# Side-chain choices in a minibinder for a UPF0122 protein

The binder covers a largely helical surface of UPF0122 protein CVV02_09710 from Bacillota, where leucine, phenylalanine and methionine side chains lie among polar and charged groups.

Target sequence: MNEIVEKTLLYDFYGELLTDNQKKIYGYYHLDDLSLGEISEQMNISRQGVFDALKRCDHQLRHFEEMLQLVKKFAHNTSRVQEIAKLVGAIKGKLSSTDESLLEEVNRIEYITKSLLKDL

Starting binder, 63 residues: PTLEQFMEGFPDAVITDEDRAEMRRLIDEMIRAQPSDSGAAIARQFRNNRRLIELTRRGYRRA

The predicted pose of the binder on its target:
Amino acid sequence: MNEIVEKTLLYDFYGELLTDNQKKIYGYYHLDDLSLGEISEQMNISRQGVFDALKRCDHQLRHFEEMLQLVKKFAHNTSRVQEIAKLVGAIKGKLSSTDESLLEEVNRIEYITKSLLKDL
Amino acid sequence: PTLEQFMEGFPDAVITDEDRAEMRRLIDEMIRAQPSDSGAAIARQFRNNRRLIELTRRGYRRA
């Protein structure tokens, strides 16, 4: 899992466990793409204070994940659904146009799989 | 990992004894759950997390 996706999931699962100020700073930086200088101005704290707050938030979110493993639990199911999607696509690519009933069933499975990934 | 270790993440929250007991039960269940558990069991852990958040936010409001 790449770092950007991991940080988004950490925030989605555990962000509400942070204080309001921590949540604002983390959201400004990672979701709104504000610079340290911009956040410093918004929160009326030093740039070093913003950097330190971000490090503390990151450490605290990872602390929650070390204990509760919700990101790991989510990624386990998502990885399995993604593998199903790959297999369905491969099967669809191997089907002949003369097997319309089977292709219809594969298309239905593909639709359900893509819907699950969208909802995840 | 224990409730006390988890609560180190909330130094400013004021958590009542009653809410602390519920948080302990939630955290214990969440720690025991495995990534390979059934979809229903995993879904329950997401609901448990939402309840944990509610209790934590209540603690911040008291602070």

Binder helix 1 lies against target Phe64 and Met67, helix 2 passes Leu68 and Lys73, and helix 3 runs from Phe74 across Phe13 and Leu17 to Asp20. Each round modifies the baseline, meaning the best design so far. However plausible they seem, all structures and binding effects here are computed, not measured.

## Round 1: p.Ile31Leu

With p.Ile31Leu in place, predicted binding is weaker than for the baseline. Ile31, in binder helix 2, rests against target Met67, whereas the leucine variant has no reliably modelled position on the target. Moving a side-chain branch may disturb the local fit, but the contacts do not establish a cause. Isoleucine stays.

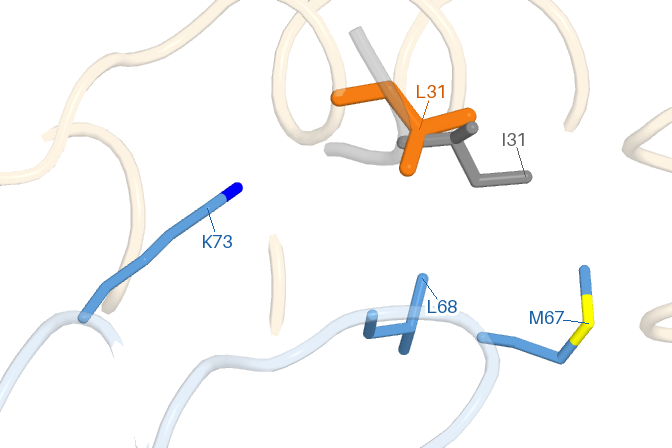
The p.Ile31Leu site with target Met67, Leu68 and Lys73, showing the old side chain in gray, the new in orange and target residues in blue. Each close-up shows one of several predicted models, with close polar atoms joined by dashes; a bond that most other predictions lack is treated as absent in the text.

## Round 2: p.Ala33Leu and p.Ile42Phe

The binding prediction for p.Ala33Leu with p.Ile42Phe is a loss. Both binder positions meet target Lys73, Ala33 through a backbone hydrogen bond from helix 2 and Ile42 through packing from helix 3. Enlarging both leaves the complex uncertain. Crowding is possible, but neither substitution can be blamed individually, and the pair is dropped.

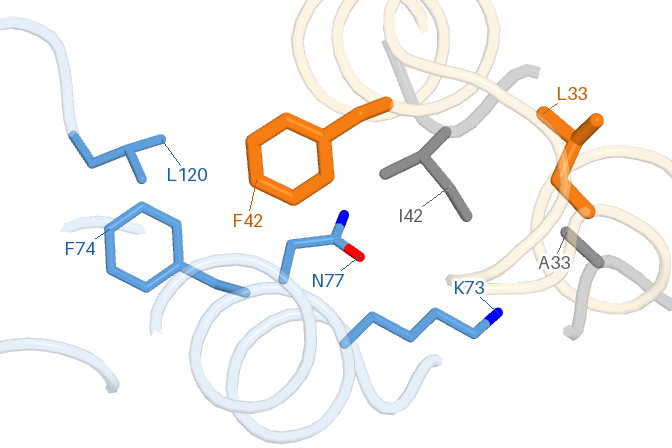
Substitutions p.Ala33Leu and p.Ile42Phe with target Lys73, Phe74 and Asn77.

## Round 3: p.Phe6Trp and p.Gly9Trp

Upon p.Phe6Trp and p.Gly9Trp, the complex is predicted to form less readily. In binder helix 1, Phe6 nestles among target Phe64, Met67 and Leu68, while Gly9 makes a backbone hydrogen bond to target Gln60. No dependable arrangement emerges for the variant, perhaps because two indole rings need more room than this patch offers. The baseline stands.

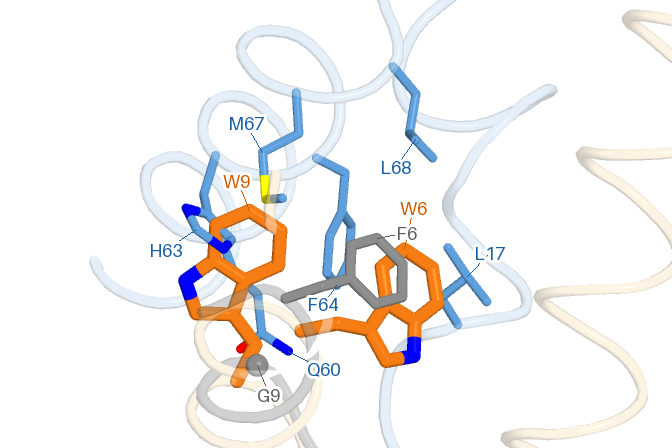
The p.Phe6Trp and p.Gly9Trp variant laid onto the earlier pose, with target Gln60, Phe64, Met67 and Leu68.

## Round 4: p.Phe46Gln and p.Arg57Glu

The computed outcome of p.Phe46Gln with p.Arg57Glu is a loss of binding. In binder helix 3, Phe46 contacts target Phe13, Leu70 and Phe74, and Arg57 forms a salt bridge with target Asp20 and a hydrogen bond to the Leu18 backbone. The new contacts are unresolved. Either a polar amide in a hydrophobic patch or a negative charge facing Asp20 could be responsible, and neither is kept.

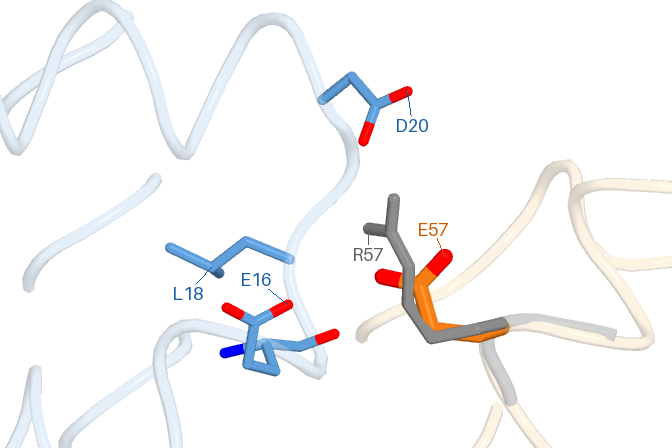
Substitution p.Arg57Glu superimposed on the earlier pose, with target Glu16, Leu18 and Asp20.

## Round 5: p.Ile42Thr and p.Leu52Glu

The binder carrying p.Ile42Thr and p.Leu52Glu is expected to bind more weakly than the baseline. Its Ile42 leans on target Lys73, while Leu52, also in helix 3, only grazes target Leu17 and Leu68. The variant cannot be placed with confidence. Both substitutions trade hydrocarbon for polar groups, which may suit this face poorly, and both are discarded.

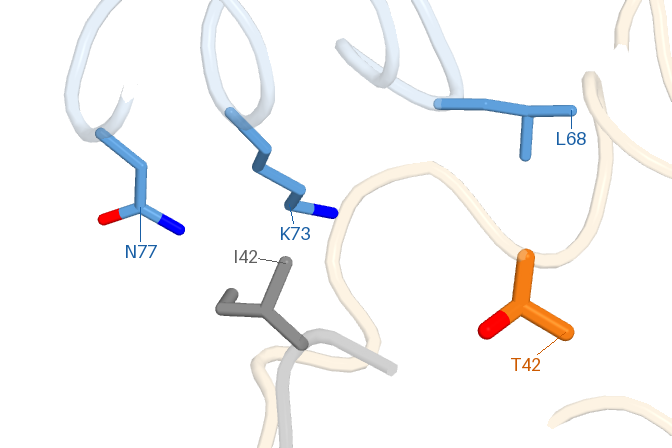
Substitution p.Ile42Thr superimposed on the earlier pose, with target Leu68, Lys73 and Asn77.

## Round 6: p.Phe46Leu

Predicted affinity after p.Phe46Leu stands below that of the baseline. The ring of binder Phe46 spans target Phe13, Leu70 and Phe74, and its replacement leaves no well-defined complex. Leucine is hydrophobic but smaller, so with its present neighbours it probably leaves part of this patch uncovered. The starting design remains the baseline.

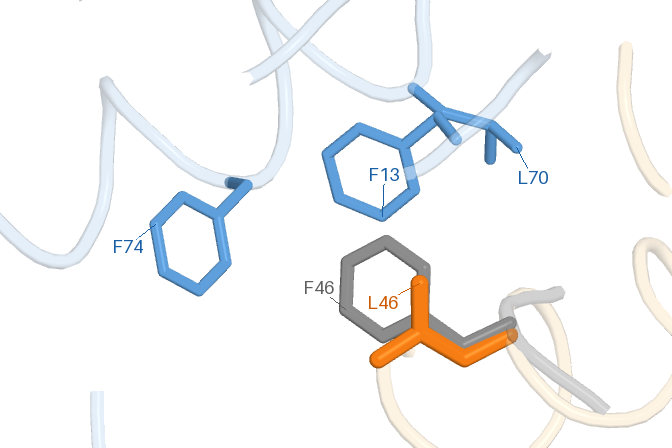
The p.Phe46Leu site with target Phe13, Leu70 and Phe74.

## Round 7: p.Gly9Tyr and p.Ile42His

With p.Gly9Tyr and p.Ile42His in place, modelled binding is weaker than for the baseline. Binder Gly9 offers only backbone to target Gln60, and binder Ile42 presents a nonpolar surface to target Lys73. The variant's placement is uncertain. Added bulk at position 9 or added polarity at position 42 might explain the loss, and the pair is set aside.

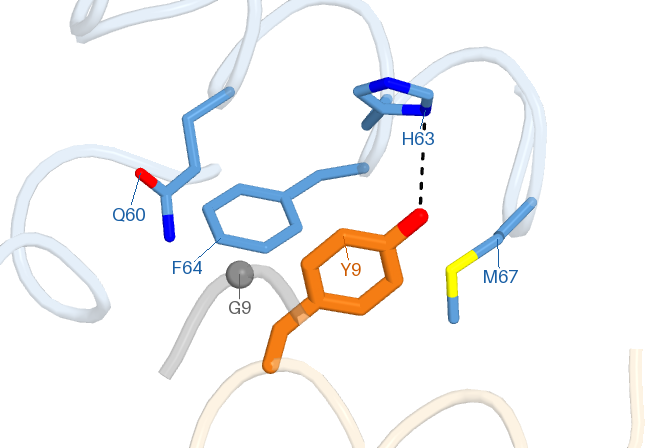
The p.Gly9Tyr site with target Gln60, His63, Phe64 and Met67.

## Round 8: p.Ile42Phe and p.Phe46Leu

The binding prediction for p.Ile42Phe with p.Phe46Leu is a large gain. Where binder Ile42 reaches only target Lys73, Phe42 reaches Phe13, Lys73 and Phe74. Binder Leu46 keeps the contact with target Phe13 but gives up Leu70 and Phe74.

In effect, the aromatic ring moves one turn along helix 3. Since p.Phe46Leu alone is unfavorable in round 6, Phe42 makes the difference when leucine occupies position 46. Leucine may in turn leave room for the ring, although p.Ile42Phe is not tested alone. Both substitutions enter the baseline.

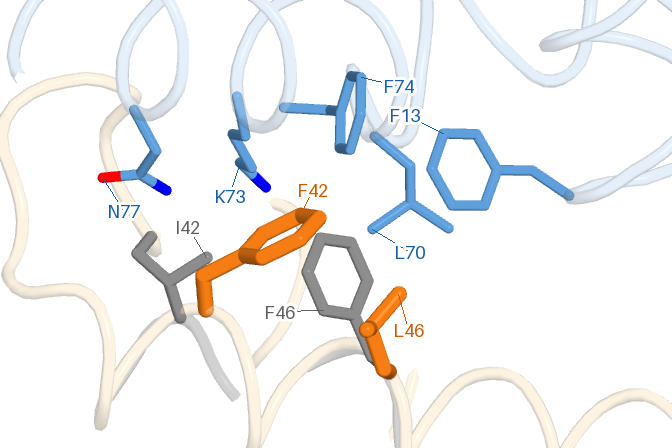
Substitutions p.Ile42Phe and p.Phe46Leu with target Phe13, Leu70, Lys73 and Phe74.

## Round 9: p.Gln5Met and p.Gly9Met

Upon p.Gln5Met and p.Gly9Met, the complex is predicted to form far less readily. Binder Gln5 touches target Met67 and makes a backbone hydrogen bond to His63, while binder Gly9 bonds to target Gln60. The methionines yield no trustworthy binding geometry and are rejected. As in rounds 3 and 7, a large residue at position 9 may obstruct helix 1, though a second substitution clouds each case.

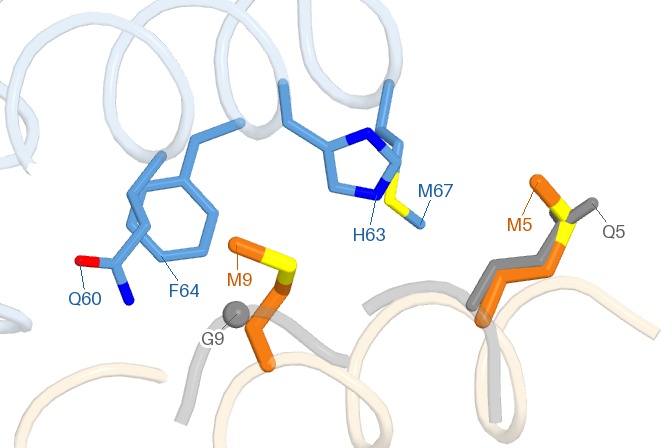
Substitutions p.Gln5Met and p.Gly9Met with target Gln60, His63, Phe64 and Met67.

## Round 10: p.Leu52Glu

The computed outcome of p.Leu52Glu is a large loss of binding. Binder Leu52 makes only glancing contact with target Leu17 and Leu68, yet glutamate here leaves the complex unresolved. A carboxylate may be costly to strip of water beside these leucines, or it may disturb the binder's own fold. Even a lightly touching residue can matter, and Leu52 stays.

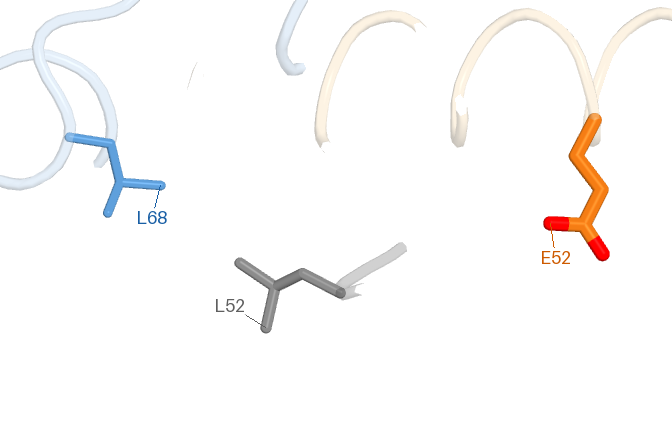
The p.Leu52Glu variant laid onto the earlier pose, with target Leu68.

## Round 11: p.Ala33Leu

The binder carrying p.Ala33Leu is expected to bind much more weakly than the baseline. Its Ala33 makes a backbone hydrogen bond to target Lys73, whereas the variant finds no convincing placement. That bond needs no large side chain, and leucine may crowd the site. The result suggests that this substitution also contributes to the loss in round 2. Alanine is retained.

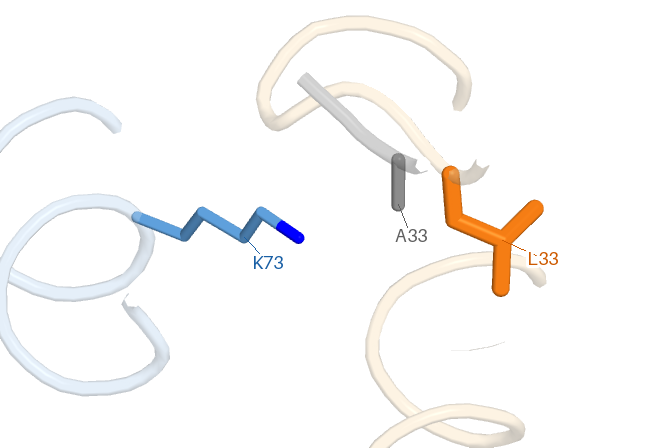
The p.Ala33Leu site with target Lys73.

## Round 12: p.Gln5Thr and p.Pro35Glu

Predicted affinity after p.Gln5Thr and p.Pro35Glu stands above that of the baseline. Binder Thr5 preserves the contacts with target His63 and Met67. Binder Pro35 lies against target Lys72, Lys73 and His76, but Glu35 has no lasting partner.

Nearby, binder Gln34 gains hydrogen bonds to the backbones of target Met67 and Leu68 and packs against Gln69. Binder Met30 loses its backbone bond to target Lys73, and binder Ile31 its packing against target Met67. Removing proline may let helix 2 settle differently, but the two substitutions are not separated. Both are carried forward.

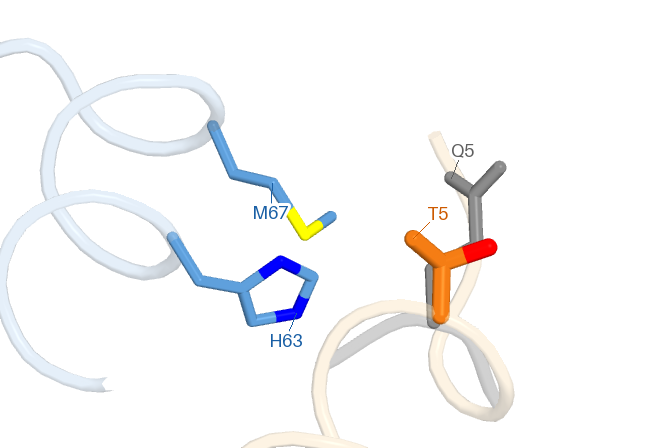
The p.Gln5Thr site with target His63 and Met67.

## Round 13: p.Phe42Ile and p.Arg57His

With p.Phe42Ile and p.Arg57His in place, predicted binding is far weaker than for the baseline. Binder Phe42 now covers target Phe13, Leu70, Lys73 and Phe74. Binder Arg57 forms salt bridges with target Glu16 and Asp20 and bonds to the Glu16 and Leu18 backbones. The variant's contacts are uncertain, but it restores the unfavorable pairing of round 6, and a short, mostly neutral histidine probably replaces arginine poorly. Neither substitution is kept.

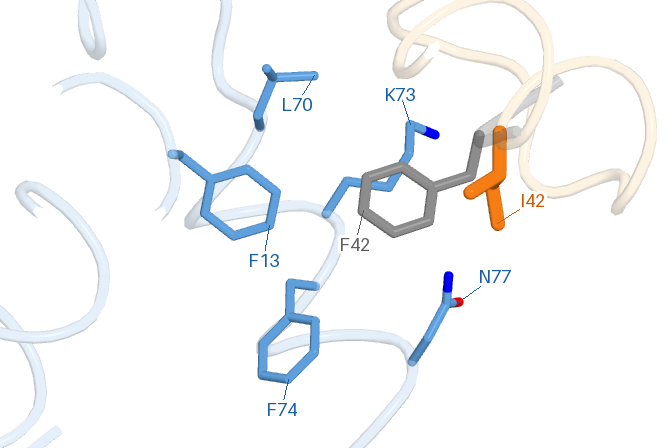
The p.Phe42Ile site with target Phe13, Leu70, Lys73 and Phe74.

## Round 14: p.Thr5Leu and p.Met30Ala

The binding prediction for p.Thr5Leu with p.Met30Ala is a large loss. Binder Thr5 meets target His63 and Met67, and Met30 extends from binder helix 2 onto target Leu68 and Leu70. No reliable complex emerges. Alanine plausibly leaves a gap over the two leucines, although the change at position 5 may also contribute. The baseline is unchanged.

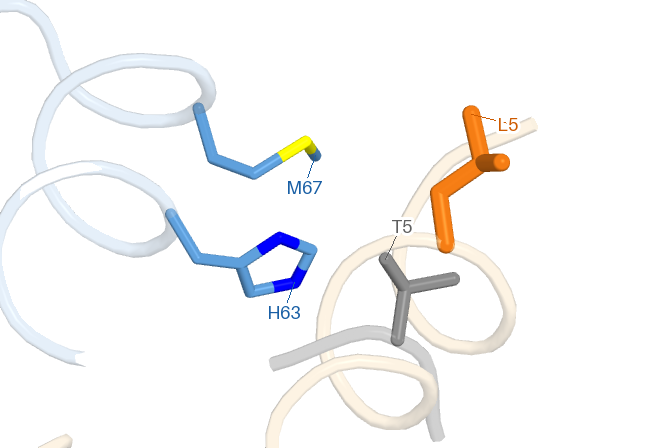
The p.Thr5Leu site with target His63 and Met67.

## Round 15: p.Phe10Val

Upon p.Phe10Val, the complex is predicted to form more readily. This binder position, in the loop after helix 1, touches target Phe64 with either side chain, so the contacts do not explain the gain. The compact valine may simply fit the loop more easily while remaining hydrophobic. Val10 joins the baseline.

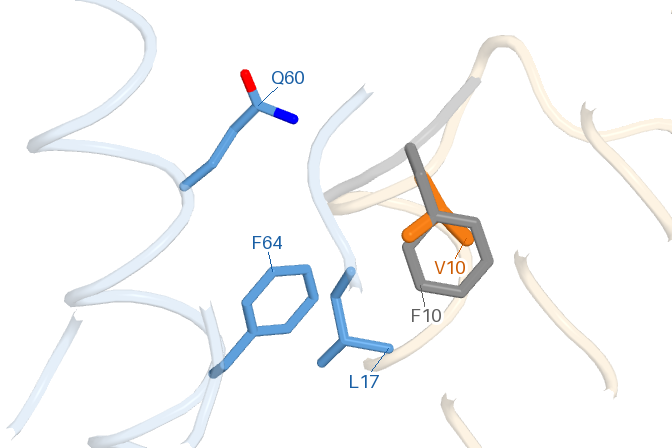
The p.Phe10Val site with target Leu17, Gln60 and Phe64.

## Round 16: p.Ile31Met

The computed outcome of p.Ile31Met is no real change in binding. Binder Ile31 now only brushes target Met67, and methionine does the same. A longer, more flexible hydrophobic chain apparently finds nothing further to hold, so the baseline keeps isoleucine.

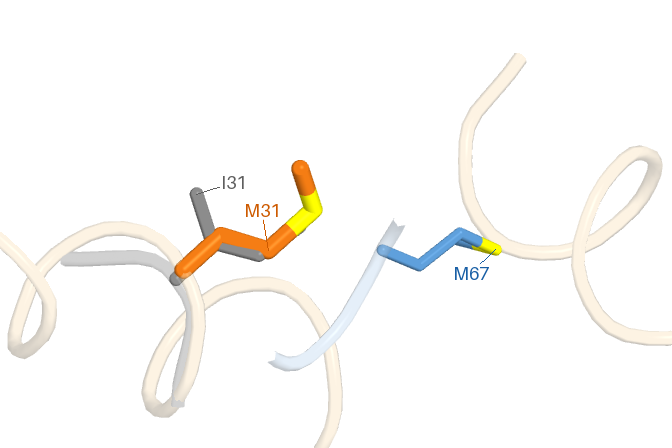
The p.Ile31Met site with target Met67.

## Round 17: p.Phe42Lys and p.Arg57Lys

The binder carrying p.Phe42Lys and p.Arg57Lys is expected to bind much more weakly than the baseline. Its Lys42 still touches target Lys73 but lacks the ring's contacts with Leu70 and Phe74. Its Lys57 packs and pairs with target Glu16, loses the Asp20 salt bridge and both backbone bonds, and approaches target Lys23. Binder Asp37 also loses its bonds to target His76 and Arg80.

Each new lysine thus lies near a target lysine, which suggests repulsion. A single amino group is also unlikely to reproduce the hydrogen bonding of arginine's broad guanidinium group. The share of each substitution is unknown, and both are dropped.

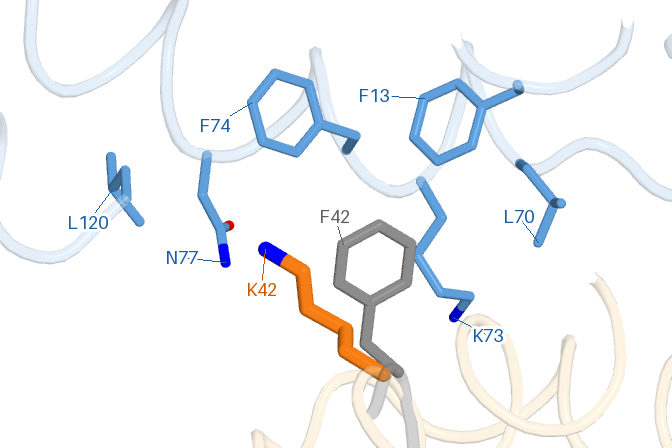
The p.Phe42Lys site with target Phe13, Leu70, Lys73 and Phe74.

## Round 18: p.Asp37Gln

Predicted affinity after p.Asp37Gln stands about level with that of the baseline. In the binder loop before helix 3, glutamine preserves the hydrogen bond to target His76 but loses the backbone bond to Arg80. Binder Gln45 gains a bond to target Lys73, which may compensate. A negative charge seems dispensable here, but without a gain Asp37 stays.

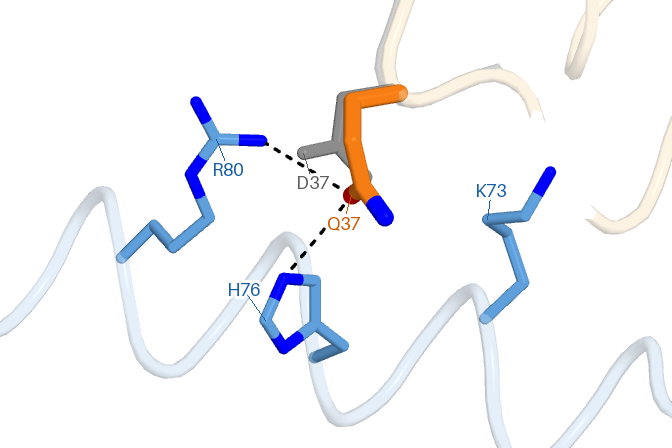
The p.Asp37Gln site with target Lys73, His76 and Arg80.

## Round 19: p.Phe42Tyr and p.Asn49His

With p.Phe42Tyr and p.Asn49His in place, modelled binding is about the same as for the baseline. Binder Tyr42 keeps contact with target Lys73 but not Leu70 or Phe74. Further along helix 3, His49 retains asparagine's bond to the target Phe13 backbone and its packing against Leu70, and adds Tyr14. Binder Leu46 loses target Phe13, and binder Asp37 loses its backbone bond to target Arg80. Gains and losses may offset one another, and the pair is not adopted.

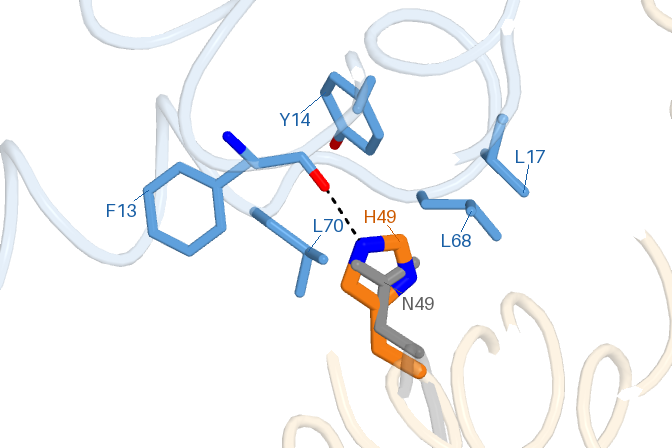
The p.Asn49His site with target Phe13, Tyr14 and Leu70.

## The resulting design and the target's preferences

The best design is the baseline set in round 15, carrying p.Gln5Thr, p.Phe10Val, p.Pro35Glu, p.Ile42Phe and p.Phe46Leu. Its predicted binding is far better than that of the start, and its interface is modelled with confidence.

Final sequence: PTLETFMEGVPDAVITDEDRAEMRRLIDEMIRAQESDSGAAFARQLRNNRRLIELTRRGYRRA

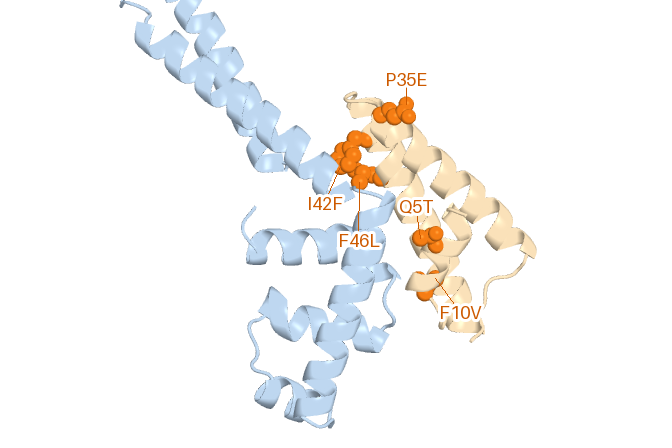
The whole final complex, with the target pale blue, the binder pale orange and side chains that differ from the start as orange spheres.

The predictions favor hydrophobic cover over target Phe13, Leu70 and Phe74, supplied by an aromatic ring at binder position 42 together with Leu46. These positions are best chosen as a pair. Binder Phe6, Met30, Ile53, Thr56 and Tyr60 extend the packing over target Leu17, Phe64, Met67 and Leu68, although the last three are never varied. Beside target Phe64, binder position 10 does better with valine than with phenylalanine.

For polar contacts, the predictions favor binder Arg57 facing target Glu16 and Asp20, although it is only ever replaced alongside another residue. Hydrogen-bonding side chains at binder positions 34, 37 and 49 complete the interface, and Thr5 and Glu35 are favored together.

The changes to avoid in the binder are leucine in place of Ala33 and glutamate in place of Leu52, with leucine at position 31 also unfavorable in the starting design. Paired substitutions argue more tentatively against bulk at position 9, a shortened side chain at position 30 and lysine at positions 42 and 57.